# Changing a minibinder against phosphoglycolate phosphatase

The target is phosphoglycolate phosphatase from a Marinimicrobia bacterium, possibly a single domain of it: MHNYDHIIWDWNGTLLDDLNLSLESLNYILKKRNKNLVDQTFHEQNFCFPIKDYYRKLNLNLNSKSFELICNDFNKHYKESILNTKLRNDVLIILNQIKKLNIDQSILSALEHKKLNKMINYYKIDHFFKYVHGVNNDEANGKITEAKNLISLINVNRKKILLVGDTNHDSEVAEVLGIDCILIYSGHQSVKILQKSNRKIIKNLKELFKYL

The starting binder has 63 residues: MNLDVVLDSGGTAREMLEIILDTYKEGYMTREQFEESIVDFAMEDLGLSYEEAYELYLEYLRR

The predicted pose of the binder on its target:
């Protein structure tokens, strides 16, 4: 007997250790535009959603043409460097243990659906997931819309569903869905910022075992 | 060492090591991922030196 019947996983920062890739891709677009580069300390204190608000803090030009070019440049660098990323520590053991408990698992990500599936297949973890849901675009509301689609497909008592993510945006998604949420520190948002959500915060995936 | 120590997760160190070993034996990990998992756990959660952690990895690899 277990606390949940379904786990919804965020991808970036939660299963994928993408902090360094994200910082490198961010600094690529900043360097190309002669802007100040960022380190992890600045990033975790300032990263926020929607992404335009974060880019505004970085002094990027955000008219619609410039924003599209910024997103394309970021995504190009991110895609070219994807093989330099790793799954977070303990991902394989936590996914396997949840499977052995007969708890279904799904992914909900702000990544475009084709990119997400390519990454899941690259890491050879697709067999752990019942549903793998990315978005059709990179806009902030796409994840909430896709979350509603996913929750209807899961068709499980919402009290038995857990969302695991790494940012306050994931807490907002869980609140919209009426499900439980645990946040993991990834370096994308500081622990102080995560604490504002009033969710349980863990530092590594092994800590999830006590909630299963 | 005392592998029956209860971790903050609520299980024992022995139980965590068996979960890691099981995941490796089922083919979900490369040997390098298995080594890293044992060594990181032993050093971070059990407070072992690298040398002690590596010996623990070798012990579990032989099982």
């Amino acid at each position: 007997m277990h606390n949940y019947d379904h786990i919804i996983w965020d991808w970036n920062g939660t299963l994928l250790d993408d902090l360094n890739l994200s910082l490198e891709s961010l600094n690529y677009i900043l360097k190309k535009r002669n802007k100040n580069l960022v380190d992890q300390t600045f990033h975790e204190q300032n990263f926020c959603f929607p992404i335009k608000d974060y880019y505004r803090k970085l002094n990027l030009n955000l008219n619609s043409k410039s924003f599209e070019l910024i997103c394309n440049d970021f995504n190009k660098h991110y895609k070219e460097s994807i093989l330099n990323t790793k799954l977070r520590n303990d991902v394989l053991i936590i996914l396997n243990q949840i499977k052995k408990l007969n708890i279904d698992q799904s992914i909900l990500s702000a990544l475009e659906h084709k990119k997400l599936n390519k990454m899941i297949n690259y890491y050879k973890i697709d067999h752990f997931f019942k549903y793998v849901h990315g978005v059709n675009n990179d806009e902030a509301n796409g994840k909430i819309t896709e979350a509603k689609n996913l929750i209807s497909l899961i068709n499980v008592n919402r009290k038995k569903i857990l969302l695991v993510g790494d940012t306050n945006h994931d807490s907002e998604v869980a609140e919209v869905l009426g499900i439980d949420c645990i946040l993991i520190y990834s370096g994308h948002q500081s622990v102080k910022i995560l604490q504002k959500s009033n969710r349980k915060i863990i530092k590594n995936l092994k800590e999830l075992f006590k909630y299963l | 060492m005392n592998l029956d120590v209860v971790l903050d997760s609520g299980g024992t160190a022995r139980e965590m090591l068996e979960i890691i070993l099981d995941t490796y034996k089922e083919g979900y990990m490369t040997r390098e991922q298995f080594e890293e998992s044992i060594v990181d756990f032993a050093m971070e959660d059990l407070g072992l030196s690298y040398e002690e952690a590596y010996e623990l990895y070798l012990e579990y690899l032989r099982r």

The target's site is mostly helical, with greasy Leu92, Ile93, Phe128 and Phe209 among polar Asn96 and Gln97 and several lysines. The binder meets it with its first helix, the following loop and part of its second helix. Changes are always to the binder, and every residue numbered above 63 is the target's.

All structures and outcomes here are computed, so any shift in binding is a prediction and not a measurement. Each design is compared with the working design, the best so far.

## Thr23Tyr and Asp40Gln

Can an aromatic ring replace Thr23, which rests against Leu92 and Ile93 and hydrogen-bonds to Asn96? Alongside it, Asp40, which grazes Asn89, becomes glutamine.

The design scores below the start and has no reliable pose. Tyrosine may be too bulky for threonine's space, though the two changes cannot be separated.

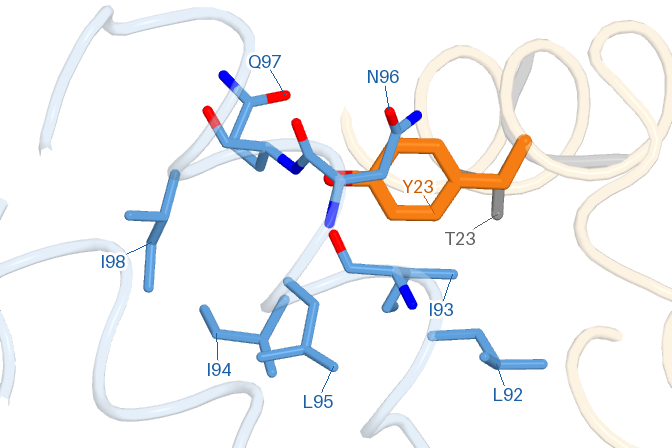
Thr23Tyr overlaid on the earlier pose near Leu92, Ile93 and Asn96, with the old side chain gray, the new one orange and target residues blue. Throughout, dashed lines are the polar contacts of just the one model drawn; the description keeps to bonds found in a majority of the models.

## Ile19Ser and Asp45Trp

What happens when Ile19, lying against Gln97, becomes serine, and Asp45 trades its salt bridge with Lys206 for a tryptophan?

This pair also scores below the working design, with its placement uncertain. Losing either the nonpolar contact or the charge pair could be responsible.

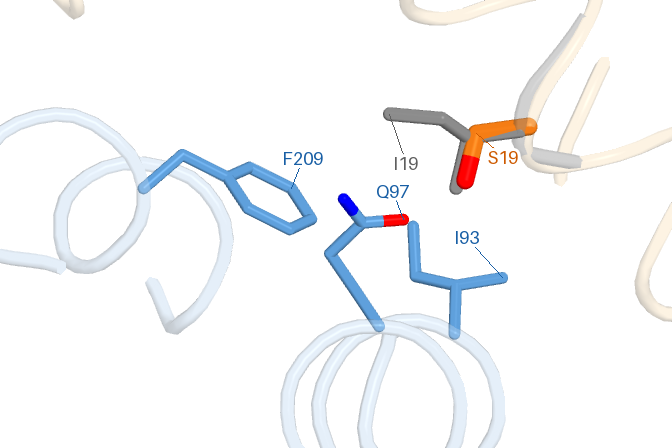
Ile19Ser overlaid on the earlier pose, with Ile93, Gln97 and Phe209.

## Ser9Gly and Thr23Val

Does Thr23 need its hydroxyl? Valine keeps the shape that fits against Leu92 and Ile93, without the polar group. Loop residue Ser9, which brushes Lys206, Phe209 and Lys210, also becomes glycine.

The score falls below the working design's, and no dependable pose emerges. The hydrogen bond to Asn96 may matter, but glycine could also loosen the loop.

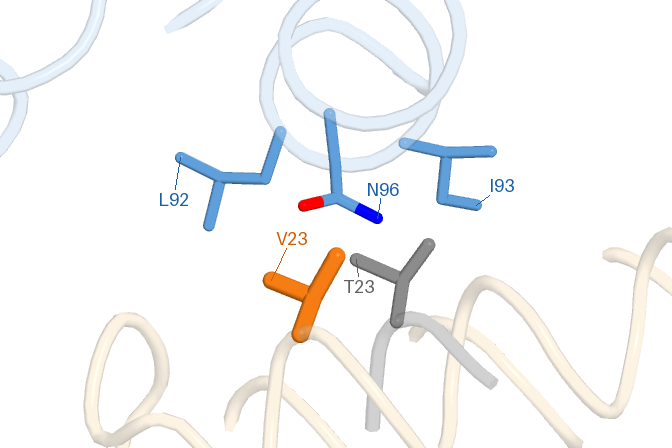
Thr23Val beside Leu92, Ile93 and Asn96.

## Tyr28Arg

Can arginine stand in for Tyr28? This loop residue nestles against Asn96, His127 and Phe128 and hydrogen-bonds to Lys99.

Arginine scores below tyrosine, and the binder cannot be placed with confidence. Probably a flexible, positive side chain replaces the ring's packing poorly, especially near a lysine.

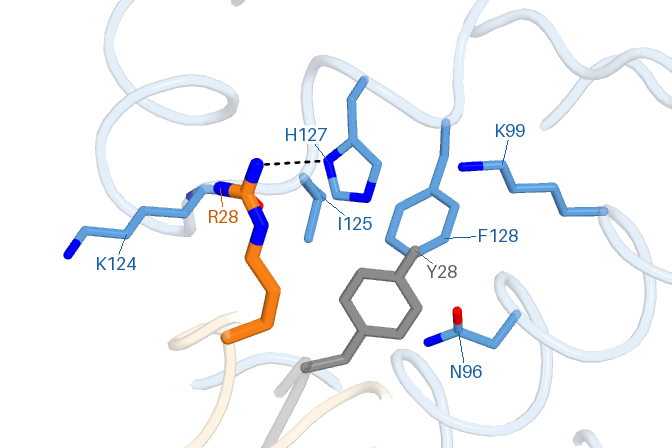
Tyr28Arg among Asn96, Lys99, His127 and Phe128.

## Glu26Arg and Met29Val

What if Glu26, salt-bridged to Lys100, reverses its charge while Met29, a loop residue touching Leu92, shortens to valine?

Together they score below the working design and leave the pose unresolved. Valine may fall short of Leu92, or arginine may fit badly; this design cannot say which.

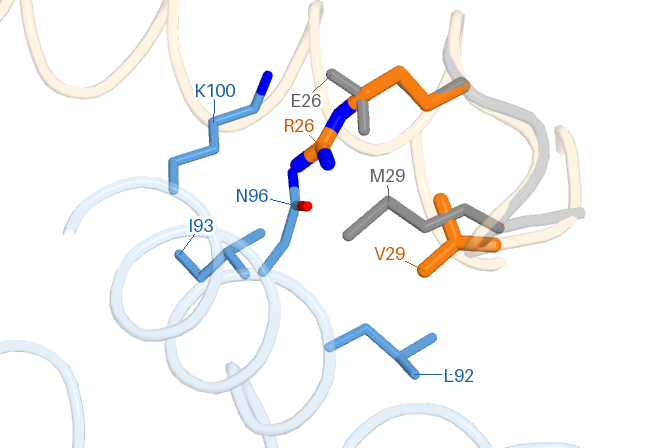
Glu26Arg and Met29Val overlaid on the earlier pose, with Leu92, Ile93, Asn96 and Lys100.

## Ile19Gly

Does position 19 need a side chain at all? Glycine removes the one that leans on Gln97.

The design scores below the start, without a trustworthy pose. Glycine offers little to pack with and tends to destabilize helices, and either could explain the drop.

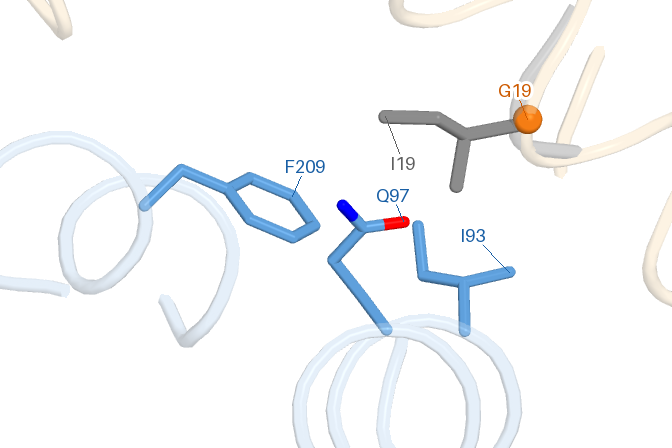
Ile19Gly overlaid on the earlier pose, facing Ile93, Gln97 and Phe209.

## Ile19Val and Glu26Asp

How about trimming one carbon each from Ile19, against Gln97, and Glu26, paired with Lys100?

The result is about level with the working design, which stays in place. Val19 still reaches Gln97, while Asp26 keeps the salt bridge and hydrogen-bonds to Asn96. Preserving the chemistry seems to make the shortening tolerable.

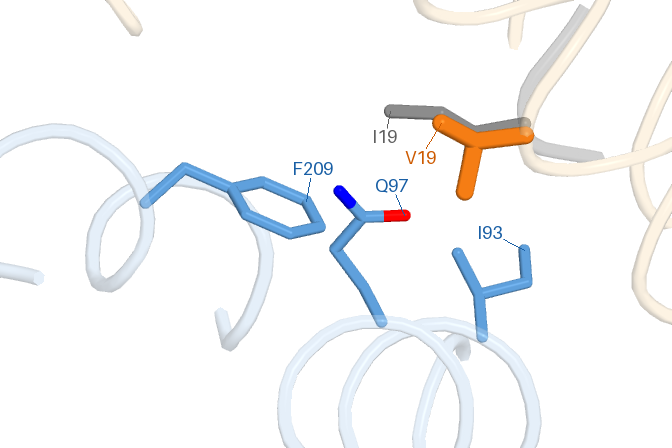
Ile19Val with Ile93, Gln97 and Phe209.

## Glu26Phe and Phe41Leu

Can phenylalanine replace Glu26, the partner of Lys100, while leucine replaces Phe41, which lies against Lys206 from the second helix?

The combination scores below the working design, and its docking is unclear. It puts a greasy ring in polar surroundings and removes one from beside a lysine's hydrocarbon stem. Either might be costly.

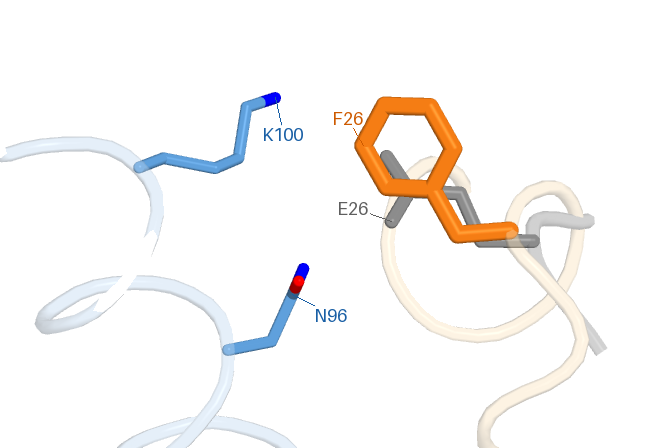
Glu26Phe near Asn96 and Lys100.

## Ile19Ala and Ile20Ala

Will two alanines do in the first helix, where Ile19 meets Gln97 and Ile20 meets Ile93?

They score below the isoleucines and yield no convincing pose. Alanine suits helices, so lost nonpolar packing is the likelier cause.

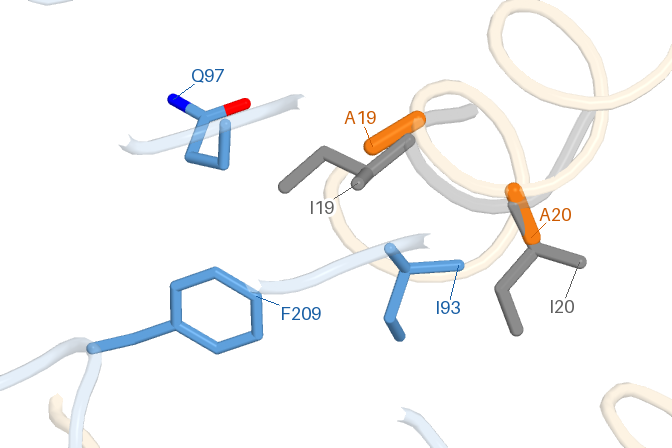
Ile19Ala and Ile20Ala overlaid on the earlier pose, opposite Ile93, Gln97 and Phe209.

## Asp8Asn and Tyr28Asp

Would an acid suit Tyr28's place among Asn96, Lys99, His127 and Phe128? Asp8, in slight contact with Lys210, becomes asparagine too.

Again the score is below the working design's and the pose is unreliable. With designs carrying either charge at 28 faring poorly, the ring probably matters, although Asp8Asn may contribute here.

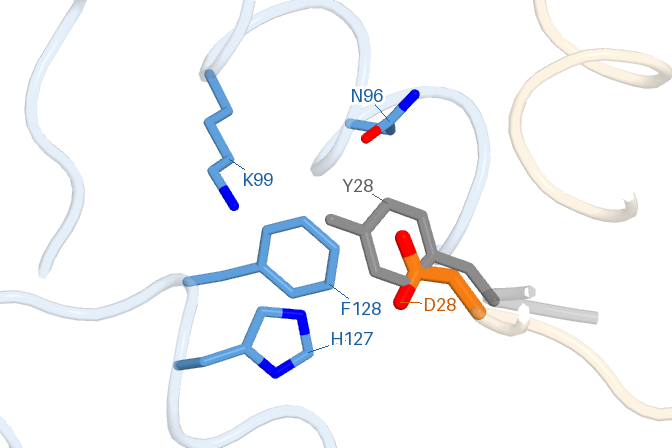
Tyr28Asp with Asn96, Lys99, His127 and Phe128.

## Ile19Ala and Asp40Glu

What if Ile19, against Gln97, becomes alanine while Asp40, at the edge of Asn89, lengthens to glutamate?

This design roughly ties the working design and is not carried forward. Ala19 still contacts Gln97, Glu40 only skims Asn89, and Ser9 now settles against Lys206. A methyl group seems enough at 19, which points to Ile20Ala as the main cost in the double-alanine design.

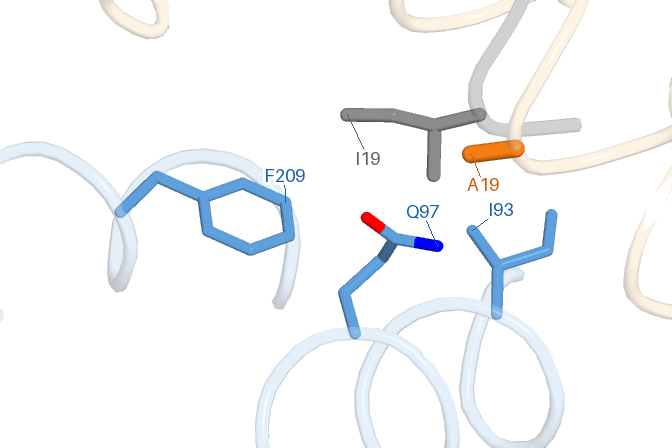
Ile19Ala near Ile93, Gln97 and Phe209.

## Ile19Met

How does a longer, unbranched side chain fare in place of Ile19, next to Gln97?

Methionine scores above isoleucine, and this becomes the working design. Met19 keeps Gln97 and extends to Phe209, while the binder's Met16 shifts from Phe209 to Ile93. The added reach probably lets the helix cover the greasy patch better.

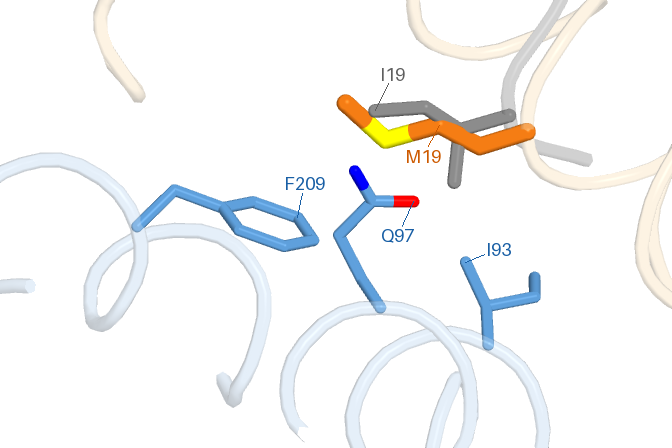
Ile19Met with Ile93, Gln97 and Phe209.

## Met16Phe and Tyr60Trp

What do larger rings do? Met16, touching Ile93 and Lys206, becomes phenylalanine. Tyr60, in the third helix and without lasting target contact, becomes tryptophan.

The design scores far above the working design, and both changes are carried forward. Phe16 spans Asp90, Ile93, Lys206 and Phe209, and Met19 now reaches Ile93 too. Trp60 stays off the target, so the broad ring at 16 is the likelier source of the gain, though it is not tested alone.

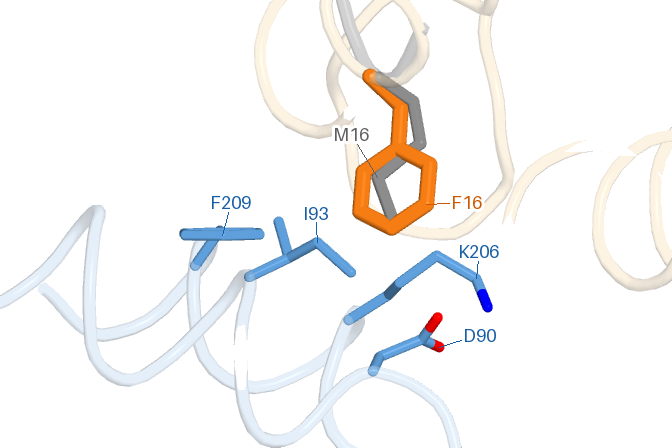
Met16Phe among Asp90, Ile93, Lys206 and Phe209.

## Phe16Thr and Glu36Gln

Can threonine take over from Phe16 against Asp90, Ile93, Lys206 and Phe209? In the second helix, Glu36, here salt-bridged to Lys86, also becomes neutral glutamine.

The score lands far below the working design's. Thr16 merely brushes Lys206, Gln36 has no lasting partner, and Met29 loses a contact with Ile93. Threonine looks too small for the space, and the missing salt bridge may add to the cost.

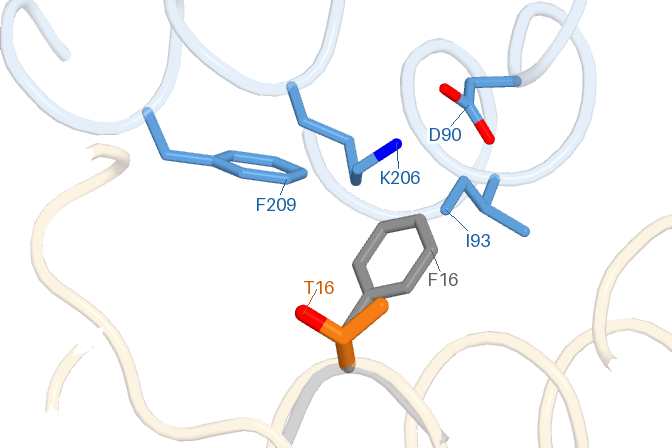
Phe16Thr with Asp90, Ile93, Lys206 and Phe209.

## Ile20Thr and Glu44Gly

What follows when Ile20, against Ile93, becomes polar threonine, and Glu44, which grazes Asn89 from the second helix, becomes glycine?

This pair scores far below the working design. The binder adopts a different pose, with Thr20 hydrogen-bonded to Gln97 and Gly44 out of steady contact. Ile20's nonpolar contact may help set the orientation, though glycine could also weaken the second helix.

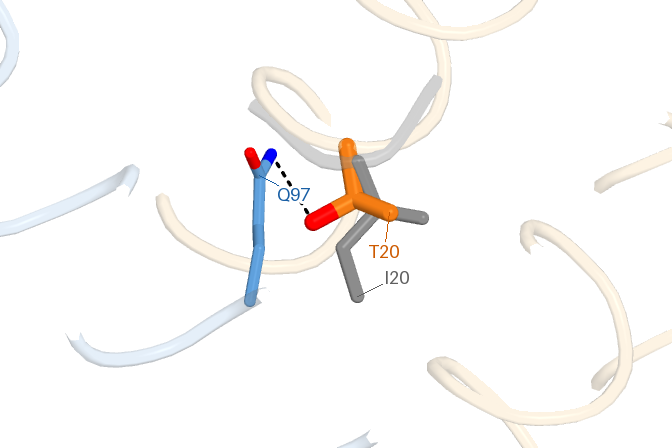
Ile20Thr near Gln97, with the old binder overlaid on the new pose.

## Gly11Leu and Glu26Lys

What if loop residue Gly11, with no lasting target contact, becomes leucine, while Glu26, now bonded to Asn96 as well as Lys100, becomes lysine?

The design scores above the working design and replaces it. Leu11 covers Phe209, which Phe16 leaves. Asp22 gains a hydrogen bond to Asn96, Thr23 gains contact with Ile93, and Met19 loses it. Lys26 keeps the Asn96 bond but sits near the like-charged Lys100. Leucine's packing may outweigh that repulsion, but neither change is isolated.

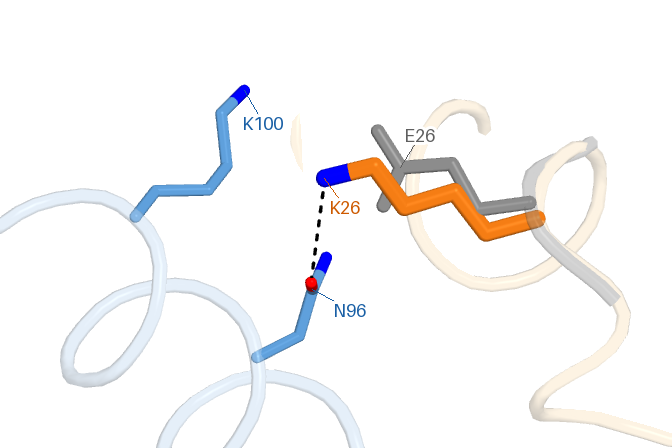
Glu26Lys beside Asn96 and Lys100.

## Phe16Trp and Thr23Tyr

Is there room for more bulk? Phe16, against Asp90, Ile93 and Lys206, becomes tryptophan. Thr23, which fits against Leu92 and Ile93 and hydrogen-bonds to Asn96, becomes tyrosine.

The result scores far below the working design, with no credible pose. Both designs containing Tyr23 drop, suggesting crowding there, so tryptophan's own effect remains unknown.

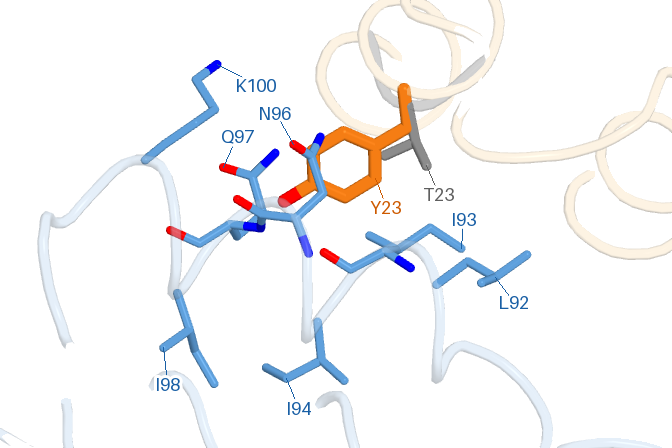
Thr23Tyr overlaid on the earlier pose, with Leu92, Ile93, Asn96 and Gln97.

## What this target wants from a binder

The best design carries Gly11Leu, Met16Phe, Ile19Met, Glu26Lys and Tyr60Trp. It scores far above the start, and its predicted interface is confident.

Its sequence is: MNLDVVLDSGLTAREFLEMILDTYKKGYMTREQFEESIVDFAMEDLGLSYEEAYELYLEWLRR

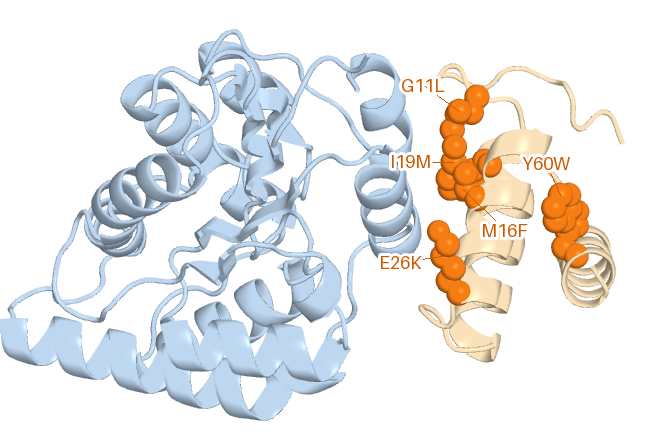
The final complex, with the target pale blue, the binder pale orange and the changed side chains as orange spheres.

The predictions favor nonpolar cover for the target's Ile93 and Phe209. On the binder, that means phenylalanine at 16, isoleucine at 20, long, flexible methionine at 19 and probably leucine at 11. Valine or alanine at 19 appears tolerable, but only methionine brings a gain.

They also favor a small, hydrogen-bonding threonine at 23 facing Asn96, and tyrosine at 28 against His127 and Phe128. Met29 on Leu92 and Ile93, Phe41 and Asp45 on Lys206, and Asp22 on Asn96 and Lys100 complete the main contacts, though none is tested alone. Position 26 appears not to need its salt bridge, since acids and lysine all feature in well-scoring designs.

The clearest things to avoid, by these predictions, are glycine at 19 and arginine at 28. Paired changes also argue against aspartate at 28, small or polar residues at 16 and 20, and either added bulk or a lost hydroxyl at 23.